Nanobody design against a cupin domain of (S)-ureidoglycine aminohydrolase

This site mixes two kinds of chemistry. Acidic side chains, which are costly to strip of water, lie among aromatic and aliphatic ones, which favor burial, and a binder has to accommodate both. The target is a cupin domain-containing (S)-ureidoglycine aminohydrolase protein from Gammaproteobacteria, possibly just one domain of it, and the binder is a nanobody (VHH). All structures and binding outcomes here are computed by a model, and none comes from an assay.

Target sequence: MAQNIDSILNFAKLDTAIERYKLDTEKVLMGDPEQELQNHYSSDCEQFHAGVWQGDIGTWKVSYSEHEYCEILAGASKVTDKNGHSITVKTGDRFVIPAGFEGTWEVLDNCRKVYVIFESNAQ

Starting nanobody: QVQLVESGGGLVQPGGRLRLSCAASGFKSFDQGVQWYRQSPGTERELVAAISSTGSDTDYGDSVKGRFTISRDNAKTTVYLEMNSLKPEDTATYYCSAEKKYRIYWGRGTQVTVSS

Co-folded model of the target and the binder:
């Protein structure tokens, strides 16, 4: 099917439902963080996804099988690797977490981000 | 493709029992928490039970505590809901769900009807 202007998805104009969920309790280290998600786009092959995520204060374990581009829209988080080294990310920061990263994500102040993820089906 | 497929629903008399299965496929590793929800016509979808990725933590909706048991067999990539002491109020379509990074997957549902 051909793509045209009507195929372009402007997140500000979509009516994507907000989905709320809690993380697997075995991954949660601190708090009881609730997540909010609007996944605005998924490619037909399911390798590419883009949307908006928001998380409440808490800390949880992460293991990335996908590459993730992030842009922080509000709040702040701290990302820590398996060696205990950390970065803090805040409003305006743009970064990529590459596939294979393991560590923890801590929300310091209710954090909202745009994400784009890619995960190859070939793995 | 990630898929969740429910089975085991049916018609049962009050006081009866059923075992629902949620068979998962397409996950690289089945290390997701899984939830069972139910919905009757004209009502909002209701959480029935939840189980953590290893099965060590479970939670239940107030209306089913003591009667329903959630369990999992990760070698078979399947989650179960054992339903005992069934009541007409338990009549609903039952759905399983699992979250994989930024997506929530739902099964198509299996009907449970509790009636004389």
């Amino acid at each position: 099917m051909a793509q045209n202007i009507d195929s372009i998805l402007n997140f500000a104009k979509l009516d994507t439902a907000i989905e709320r969920y809690k993380l697997d309790t075995e991954k949660v280290l601190m708090g009881d963080p609730e997540q909010e998600l609007q996944n605005h786009y998924s490619s037909d092959c399911e390798q590419f996804h883009a949307g908006v995520w928001q998380g409440d204060i808490g800390t949880w374990k992460v293991s990335y099988s996908e590459h993730e581009y992030c842009e922080i829209l509000a709040g702040a988080s701290k990302v820590t690797d398996k060696n205990g080294h950390s970065i803090t990310v805040k409003t305006g920061d743009r970064f990529v977490i590459p596939a294979g990263f393991e560590g923890t994500w801590e929300v310091l102040d209710n954090c909202r981000k745009v994400y784009v993820i890619f995960e190859s089906n070939a793995q | 493709q990630v898929q969740l497929v429910e089975s085991g629903g049916g018609l049962v008399q009050p006081g009866g029992r059923l075992r629902l299965s949620c068979a998962a496929s397409g996950f690289k590793s089945f290390d997701q928490g899984v939830q069972w929800y139910r919905q009757s016509p004209g009502t909002e979808r209701e959480l029935v039970a939840a189980i953590s990725s290893t099965g060590s933590d479970t939670d239940y909706g107030d209306s089913v505590k003591g009667r329903f048991t959630i369990s999992r067999d990760n070698a078979k990539t399947t989650v179960y809901l054992e339903m005992n002491s069934l009541k007409p109020e338990d009549t609903a379509t039952y759905y399983c769900s699992a979250e994989k990074k930024y997506r929530i997957y739902w099964g198509r549902g299996t009907q449970v009807t509790v009636s004389s």

Residues are numbered sequentially along each chain, without an antibody numbering scheme. At the start, the binder's CDR2 meets the target's Asp24 and the helix residues Thr25 and Glu26. CDR3 lies across the target's strands, and Lys28 of CDR1 reaches the target's Glu119. At each step, a script makes one or more swaps in the running best, and the result is compared with that design.

Step 1. I104M leaves predicted binding about the same. In CDR3, methionine rests against the target's Glu19 and Tyr21 just as isoleucine does, so a flexible hydrophobic chain seems able to stand in for a branched one. The binder's Tyr105 loses its hydrogen bond to the target's Glu46, at no evident cost. The starting design remains the running best.

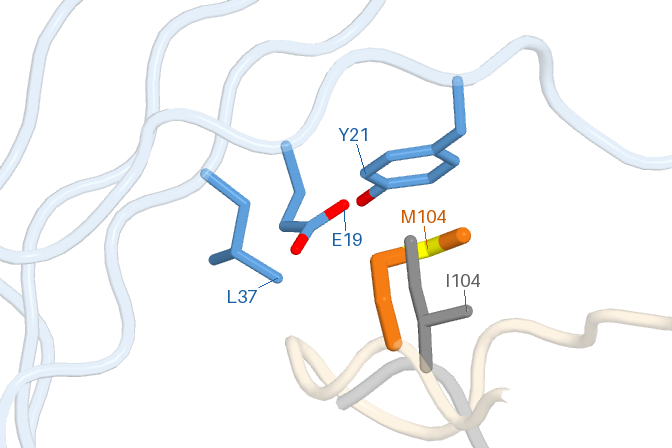
I104M beside the target's Glu19, Tyr21 and Leu37, with the old side chain gray, the new one orange and target residues blue. In every panel, a dashed line is a polar contact in that particular model; the description keeps to bonds found in a majority of the models.

Step 2. K28R+S53R+T54Y is expected to be a weaker binder and is dropped. Arg28 keeps the salt bridge to the target's Glu119 and now leans on Asn121, but CDR2 changes more. Ser53 hydrogen-bonds to the target's Asp24, whereas Arg53 sits near the like charge of the target's Lys27. Tyr54 gives up threonine's hydrogen bonds and packing with the target's Glu26, and the binder's Ser52 also lets go of that glutamate. The loosened CDR2 is a likely cause, though the swaps cannot be judged separately.

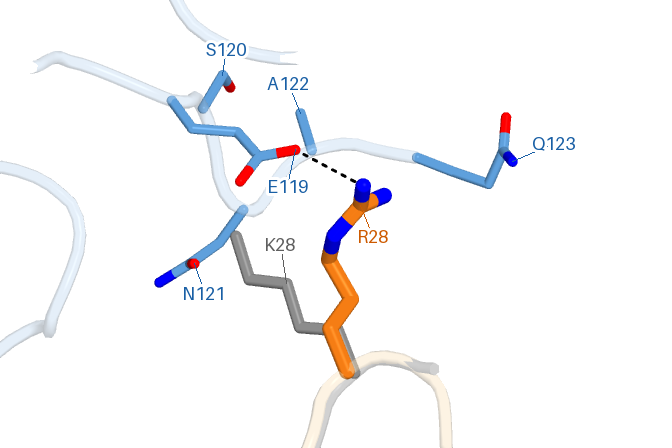
K28R near the target's Glu119, Ser120 and Asn121, with the old binder laid onto the new pose.

Step 3. D57Q+E99R+K101Y brings no clear predicted change and is not kept. Gln57 preserves the hydrogen bond to the target's Thr25 without placing a negative charge near Glu26, and Arg99 adds a salt bridge to the target's Glu19. Tyr101 abandons lysine's salt bridges to the target's Glu66 and Glu68, settling against His49, Ile117 and Glu119 and hydrogen-bonding to the last. Meanwhile the binder's Ile104 loses its packing. These gains and losses may cancel.

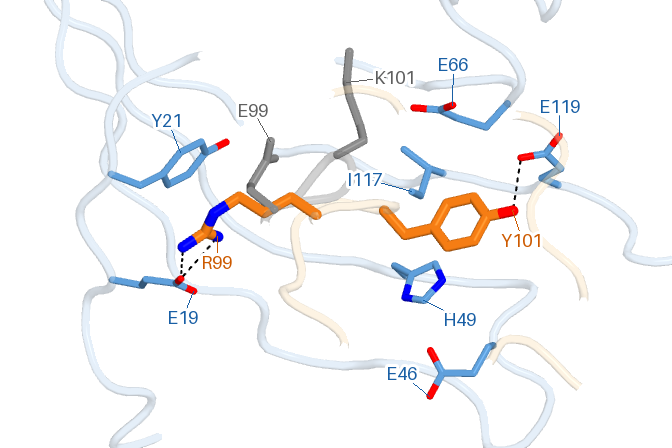
K101Y and E99R with the target's Glu19, Tyr21, His49, Glu66, Ile117 and Glu119.

Step 4. Y102K is a predicted loss. Tyr102, in CDR3, fills a pocket lined by the target's Leu37, Trp53, Tyr115 and Ile117, and hydrogen-bonds to the target's Glu68 and Lys113. Lysine touches the same lining and forms a salt bridge with Glu68, but brings its charge close to Lys113. Tyrosine probably fits better because its ring fills the space while its neutral hydroxyl can partner both an acid and a base. It stays.

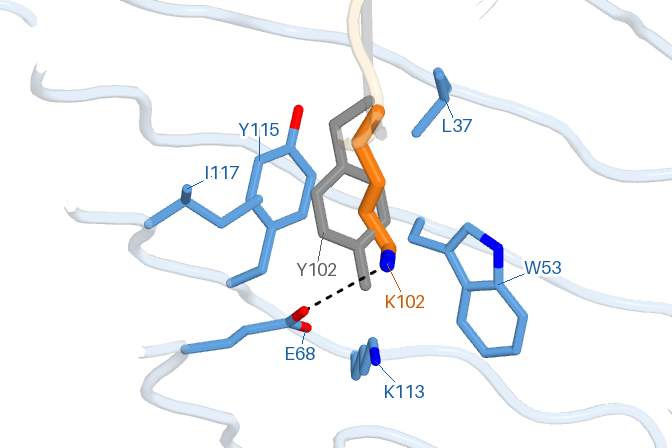
Y102K among the target's Leu37, Trp53, Glu68, Lys113, Tyr115 and Ile117.

Step 5. With T54M+Y102R, the nanobody is less likely to bind, by the model. Met54 retains the backbone hydrogen bond and packing with the target's Glu26, losing the bond made by threonine's hydroxyl. Arg102, like lysine before it, pairs with the target's Glu68 at the price of approaching Lys113, and it also loses contact with Trp53. Step 4 makes position 102 the likelier cause, but Met54 may contribute. Neither swap is kept.

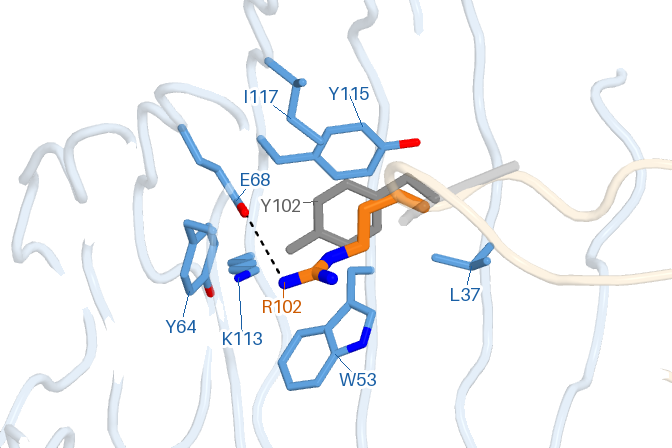
Y102R with the target's Leu37, Trp53, Glu68, Lys113, Tyr115 and Ile117.

Step 6. E99V is a predicted gain and becomes the running best. Both glutamate and valine at this CDR3 position lie against the target's Tyr21. Valine plausibly does so more cheaply, having no carboxylate to dehydrate or to bring toward an acidic surface. Arginine also removes that acid in step 3, with no net gain, but its companion swaps cloud the comparison. Elsewhere, the binder's Asp57 is no longer close to the like charge of the target's Glu26.

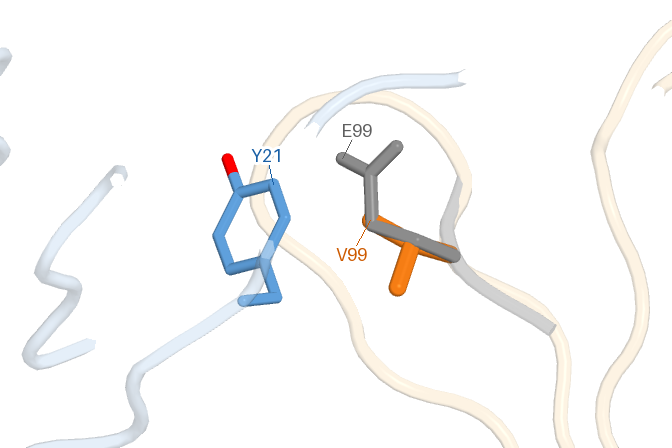
E99V next to the target's Tyr21.

Step 7. D31Y+S53H is expected to bind about as well as the running best, which stays in place. In CDR1, Asp31 only grazes the target, while Tyr31 lies against the target's Lys27 and makes a backbone hydrogen bond with it. His53 keeps serine's hydrogen bonds to the target's Asp24 and exchanges one to Glu26 for packing along Asp24, Glu26 and Lys27. The contacts do not explain why this added surface brings no benefit.

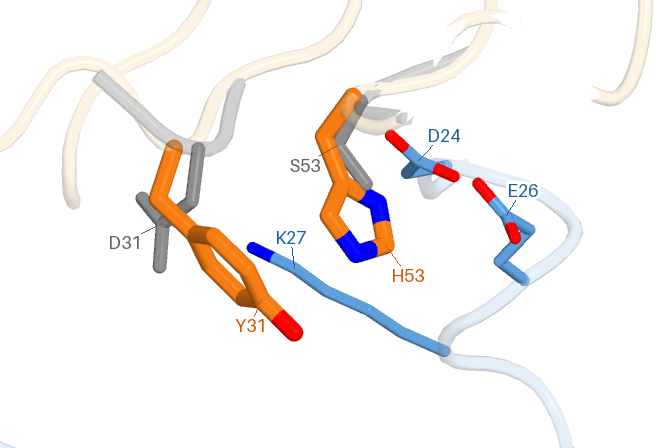
S53H and D31Y beside the target's Asp24, Glu26 and Lys27.

Step 8. R103N+Y105M gives a predicted loss and is set aside. Arg103, in CDR3, packs against the target's Asn39 and His49, hydrogen-bonds to Ser42 and His49, and forms a salt bridge with Glu46. The shorter, neutral asparagine only brushes the target's Leu37 and His49. Met105 lacks tyrosine's hydrogen bond to the target's Glu46. Since that bond disappears harmlessly in step 1, the loss of arginine's reach and charge is the more plausible explanation.

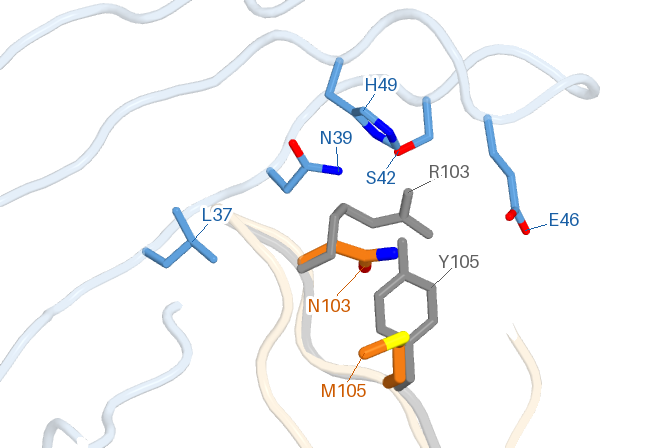
R103N and Y105M with the target's Leu37, Asn39, Ser42, Glu46 and His49.

Step 9. T54R+S56R is expected to be a stronger binder, and both swaps are carried forward. The old CDR2 hydroxyls hydrogen-bond to the target's Glu26. Each arginine instead packs against that glutamate and holds it through a backbone hydrogen bond, and the binder's Gly55 adds a backbone bond of its own. No salt bridge appears at this step. The benefit may come from cradling the carboxylate in the loop backbone with positive charge nearby, though the share of each arginine is unknown.

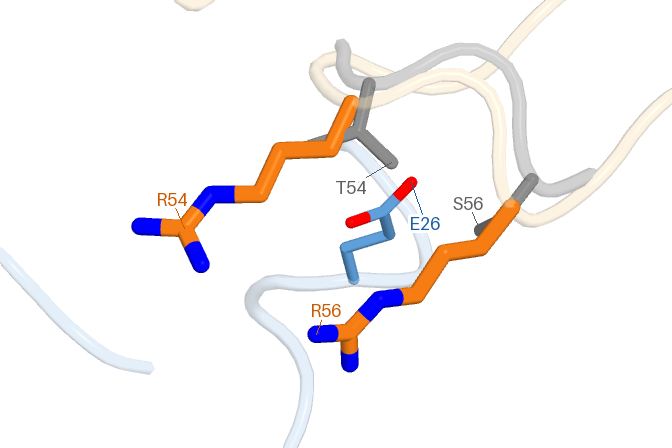
T54R and S56R around the target's Glu26.

Step 10. D57Y+K100R+K101L makes binding more likely, by the model, and this design takes over as the running best. Tyr57 replaces an acid near the target's Glu26, trading a hydrogen bond to Thr25 for packing on both helix residues. Arg100 keeps lysine's salt bridge to the target's Glu119 but not the one to Glu66. Leu101 gives up a salt bridge to the target's Glu68 and nestles against Glu66, Ile117 and Glu119. Taken together, the swaps suggest that nonpolar packing and relief of repulsion can outweigh lost ion pairs, even on an acidic site.

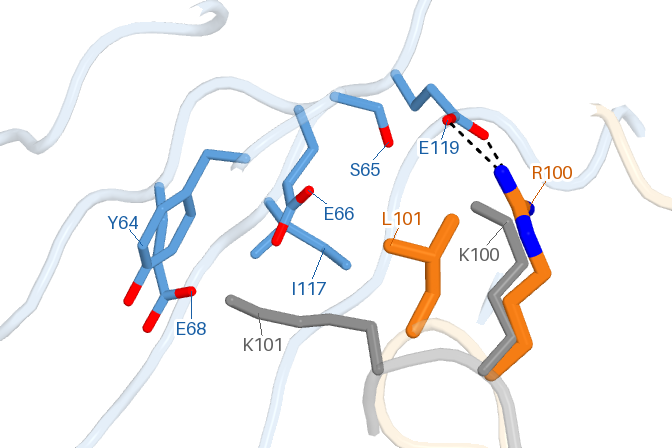
K101L and K100R with the target's Glu66, Glu68, Ile117 and Glu119.

Step 11. For D31G+S52T+Y57S, the predicted loss is large. Gly31 keeps a backbone hydrogen bond with the target's Lys27, but not the salt bridge that Asp31 makes to it in the running best. Thr52 engages the target's Glu26 much as serine does. Ser57 makes no lasting contact where tyrosine covers the target's Thr25 and Glu26. Removing both the ring and the ion pair could account for the drop, and all three swaps are discarded.

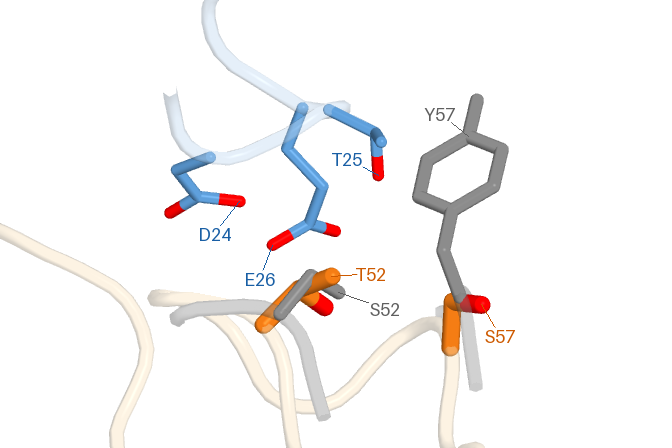
S52T and Y57S near the target's Asp24, Thr25 and Glu26.

Step 12. G33E+Y57A+I104K is expected to be a weaker binder, so the running best stands. Glu33 puts a carboxylate against the target's Asp24, which glycine hardly touches. Ala57 is too short to replace tyrosine's packing on the target's helix. Lys104 still rests on the target's Glu19 and adds a hydrogen bond to the backbone of Arg20. That bond apparently cannot offset the new repulsion and the missing ring.

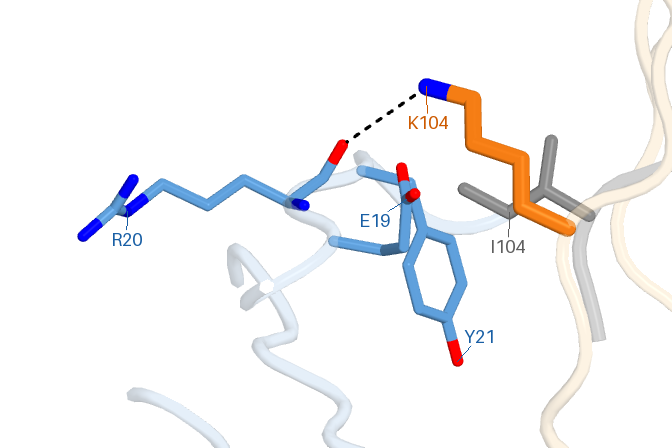
I104K beside the target's Glu19, Arg20 and Tyr21.

Step 13. R54H+Y57S+L101M also lowers predicted binding and is dropped. His54 hydrogen-bonds to the target's Glu26 through backbone and side chain, but lacks arginine's packing and most of its charge. Met101 reproduces leucine's contacts with the target's Glu66, Ile117 and Glu119. Ser57 scarcely reaches the target's helix. A small residue at 57 is common to steps 11, 12 and 13, which points to the tyrosine's importance without isolating it.

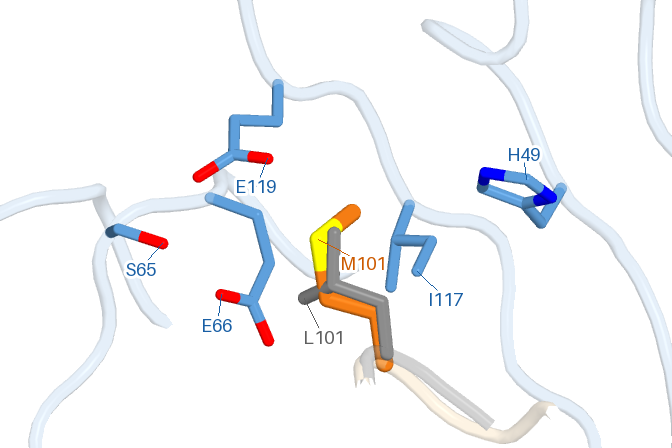
L101M with the target's His49, Glu66, Ile117 and Glu119.

Step 14. S53E+R54N+G55D is far less likely to bind, by the model, and is not kept. Glu53 gains a salt bridge to the target's Lys27, but replaces serine's side-chain hydrogen bond to Asp24 with a like-charge encounter. Asn54 still touches and hydrogen-bonds to the target's Glu26, yet binder positions 54, 55 and 56 all lose their backbone bonds to it. The binder's Asp31 also loses its salt bridge to the target's Lys27. Making CDR2 more negative and replacing its flexible glycine probably undoes the cradle around Glu26.

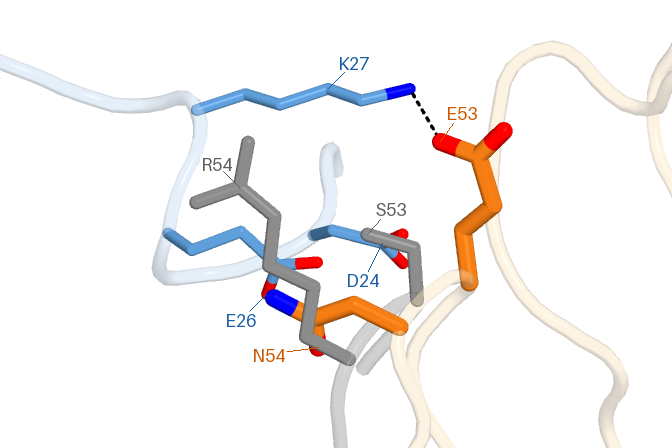
S53E and R54N with the target's Asp24, Glu26 and Lys27.

Step 15. S29D+F30W+Q32V yields a predicted gain and becomes the running best. None of the old CDR1 side chains has a persistent contact with the target, and neither does Trp30. Val32 only skims the target's Asp24, and Asp29 actually approaches the like charge of the target's Glu119. Elsewhere, the binder's Arg103 gains a hydrogen bond to the target's Ser42, while Gly55 loses its bond to Glu26. These contacts do not explain the outcome, which might reflect a change in the loop's shape.

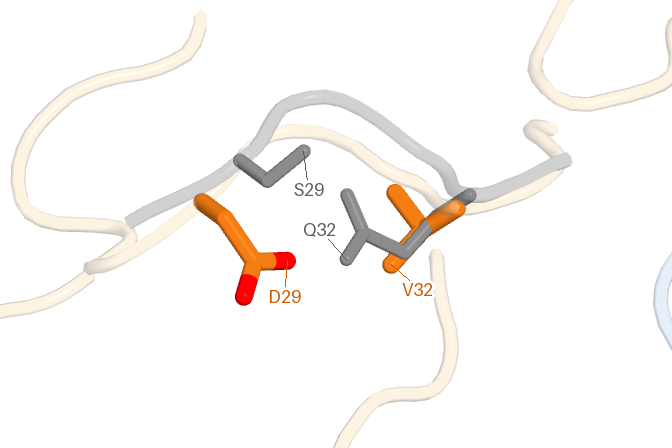
S29D and Q32V, with no target residue close enough to be drawn.

Step 16. G55S+Y102I+I104L is a predicted loss, leaving the running best unchanged. Ser55, like glycine here, hardly meets the target's Glu26. Ile102 still packs on the target's Leu37, Trp53, Tyr115 and Ile117, but cannot hydrogen-bond to Glu68 or Lys113. Leu104 keeps contact with the target's Glu19 and loses Tyr21. Although the swaps come together, the result agrees with steps 4 and 5 in suggesting that the pocket needs both nonpolar bulk and a neutral polar tip.

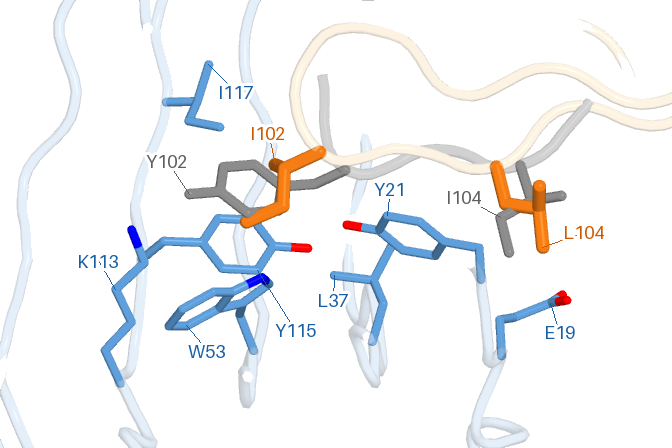
Y102I and I104L with the target's Glu19, Tyr21, Leu37, Trp53, Lys113, Tyr115 and Ile117.

Step 17. V32K+R103F+I104K is expected to be a much weaker binder and is discarded. Lys32 finds no partner, losing even valine's light touch on the target's Asp24. Phe103 packs against the target's Leu37, Asn39 and His49, but cannot make arginine's hydrogen bond to Ser42. Lys104 stays on the target's Glu19 and leaves Tyr21. As in step 8, replacing Arg103 accompanies a predicted loss, though the new lysines may share responsibility.

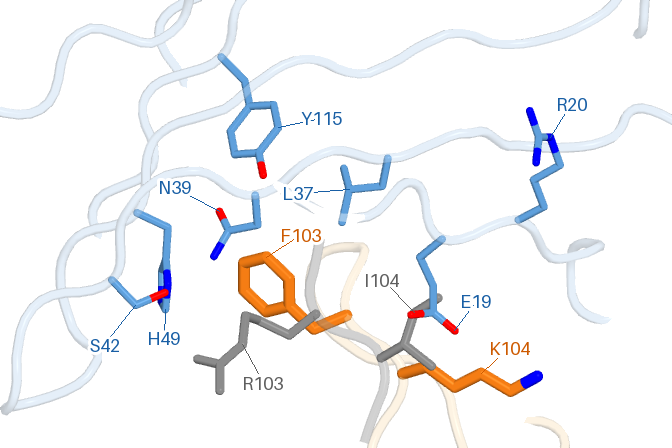
R103F and I104K with the target's Glu19, Arg20, Leu37, Asn39, Ser42 and His49.

The best design overall is the one from step 15, carrying S29D+F30W+Q32V+T54R+S56R+D57Y+E99V+K100R+K101L. It is expected to be a much stronger binder than the start, and the model is confident of its interface, in which the binder's Arg56 also forms a salt bridge with the target's Glu26.

Final nanobody: QVQLVESGGGLVQPGGRLRLSCAASGFKDWDVGVQWYRQSPGTERELVAAISSRGRYTDYGDSVKGRFTISRDNAKTTVYLEMNSLKPEDTATYYCSAVRLYRIYWGRGTQVTVSS

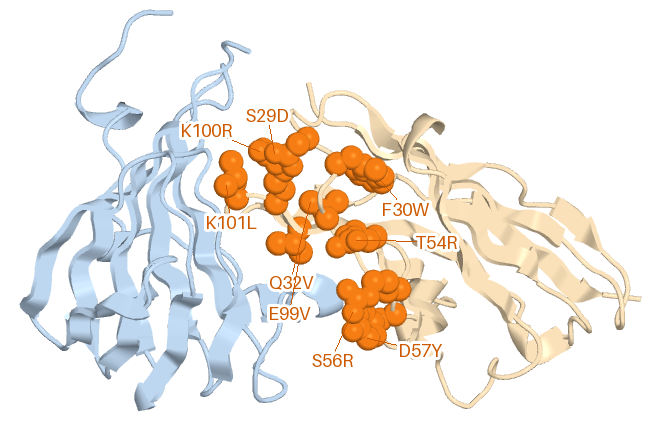
The whole final complex, with the target pale blue, the binder pale orange and side chains that differ from the start shown as orange spheres.

The predictions favor a binder that holds this target in two places. On the strands, CDR3 does best with Tyr102, its ring in the target's hydrophobic pocket and its hydroxyl between Glu68 and Lys113. Around it, the favored residues are a small nonpolar one at 99 against the target's Tyr21, an aliphatic one at 101 against Ile117, and isoleucine or methionine at 104. Long basic side chains appear to suit 103, near the target's Ser42 and His49, and 100, opposite Glu119.

At the helix, the predictions favor a CDR2 that wraps the target's Glu26, with Ser52, a hydrogen-bond donor at 53 for the target's Asp24, arginines at 54 and 56 flanking Gly55, and an aromatic ring at 57. They disfavor a positive charge at 102, new acids facing the target's Asp24 or Glu26, small residues at 57, and replacement of Arg103. Only the preferences for valine over glutamate at 99 and tyrosine over lysine at 102, and the tolerance of methionine at 104, rest on single swaps, so the others are less certain. Across the site, a new salt bridge is no guarantee of a predicted gain, particularly when it brings a like charge close or displaces good packing.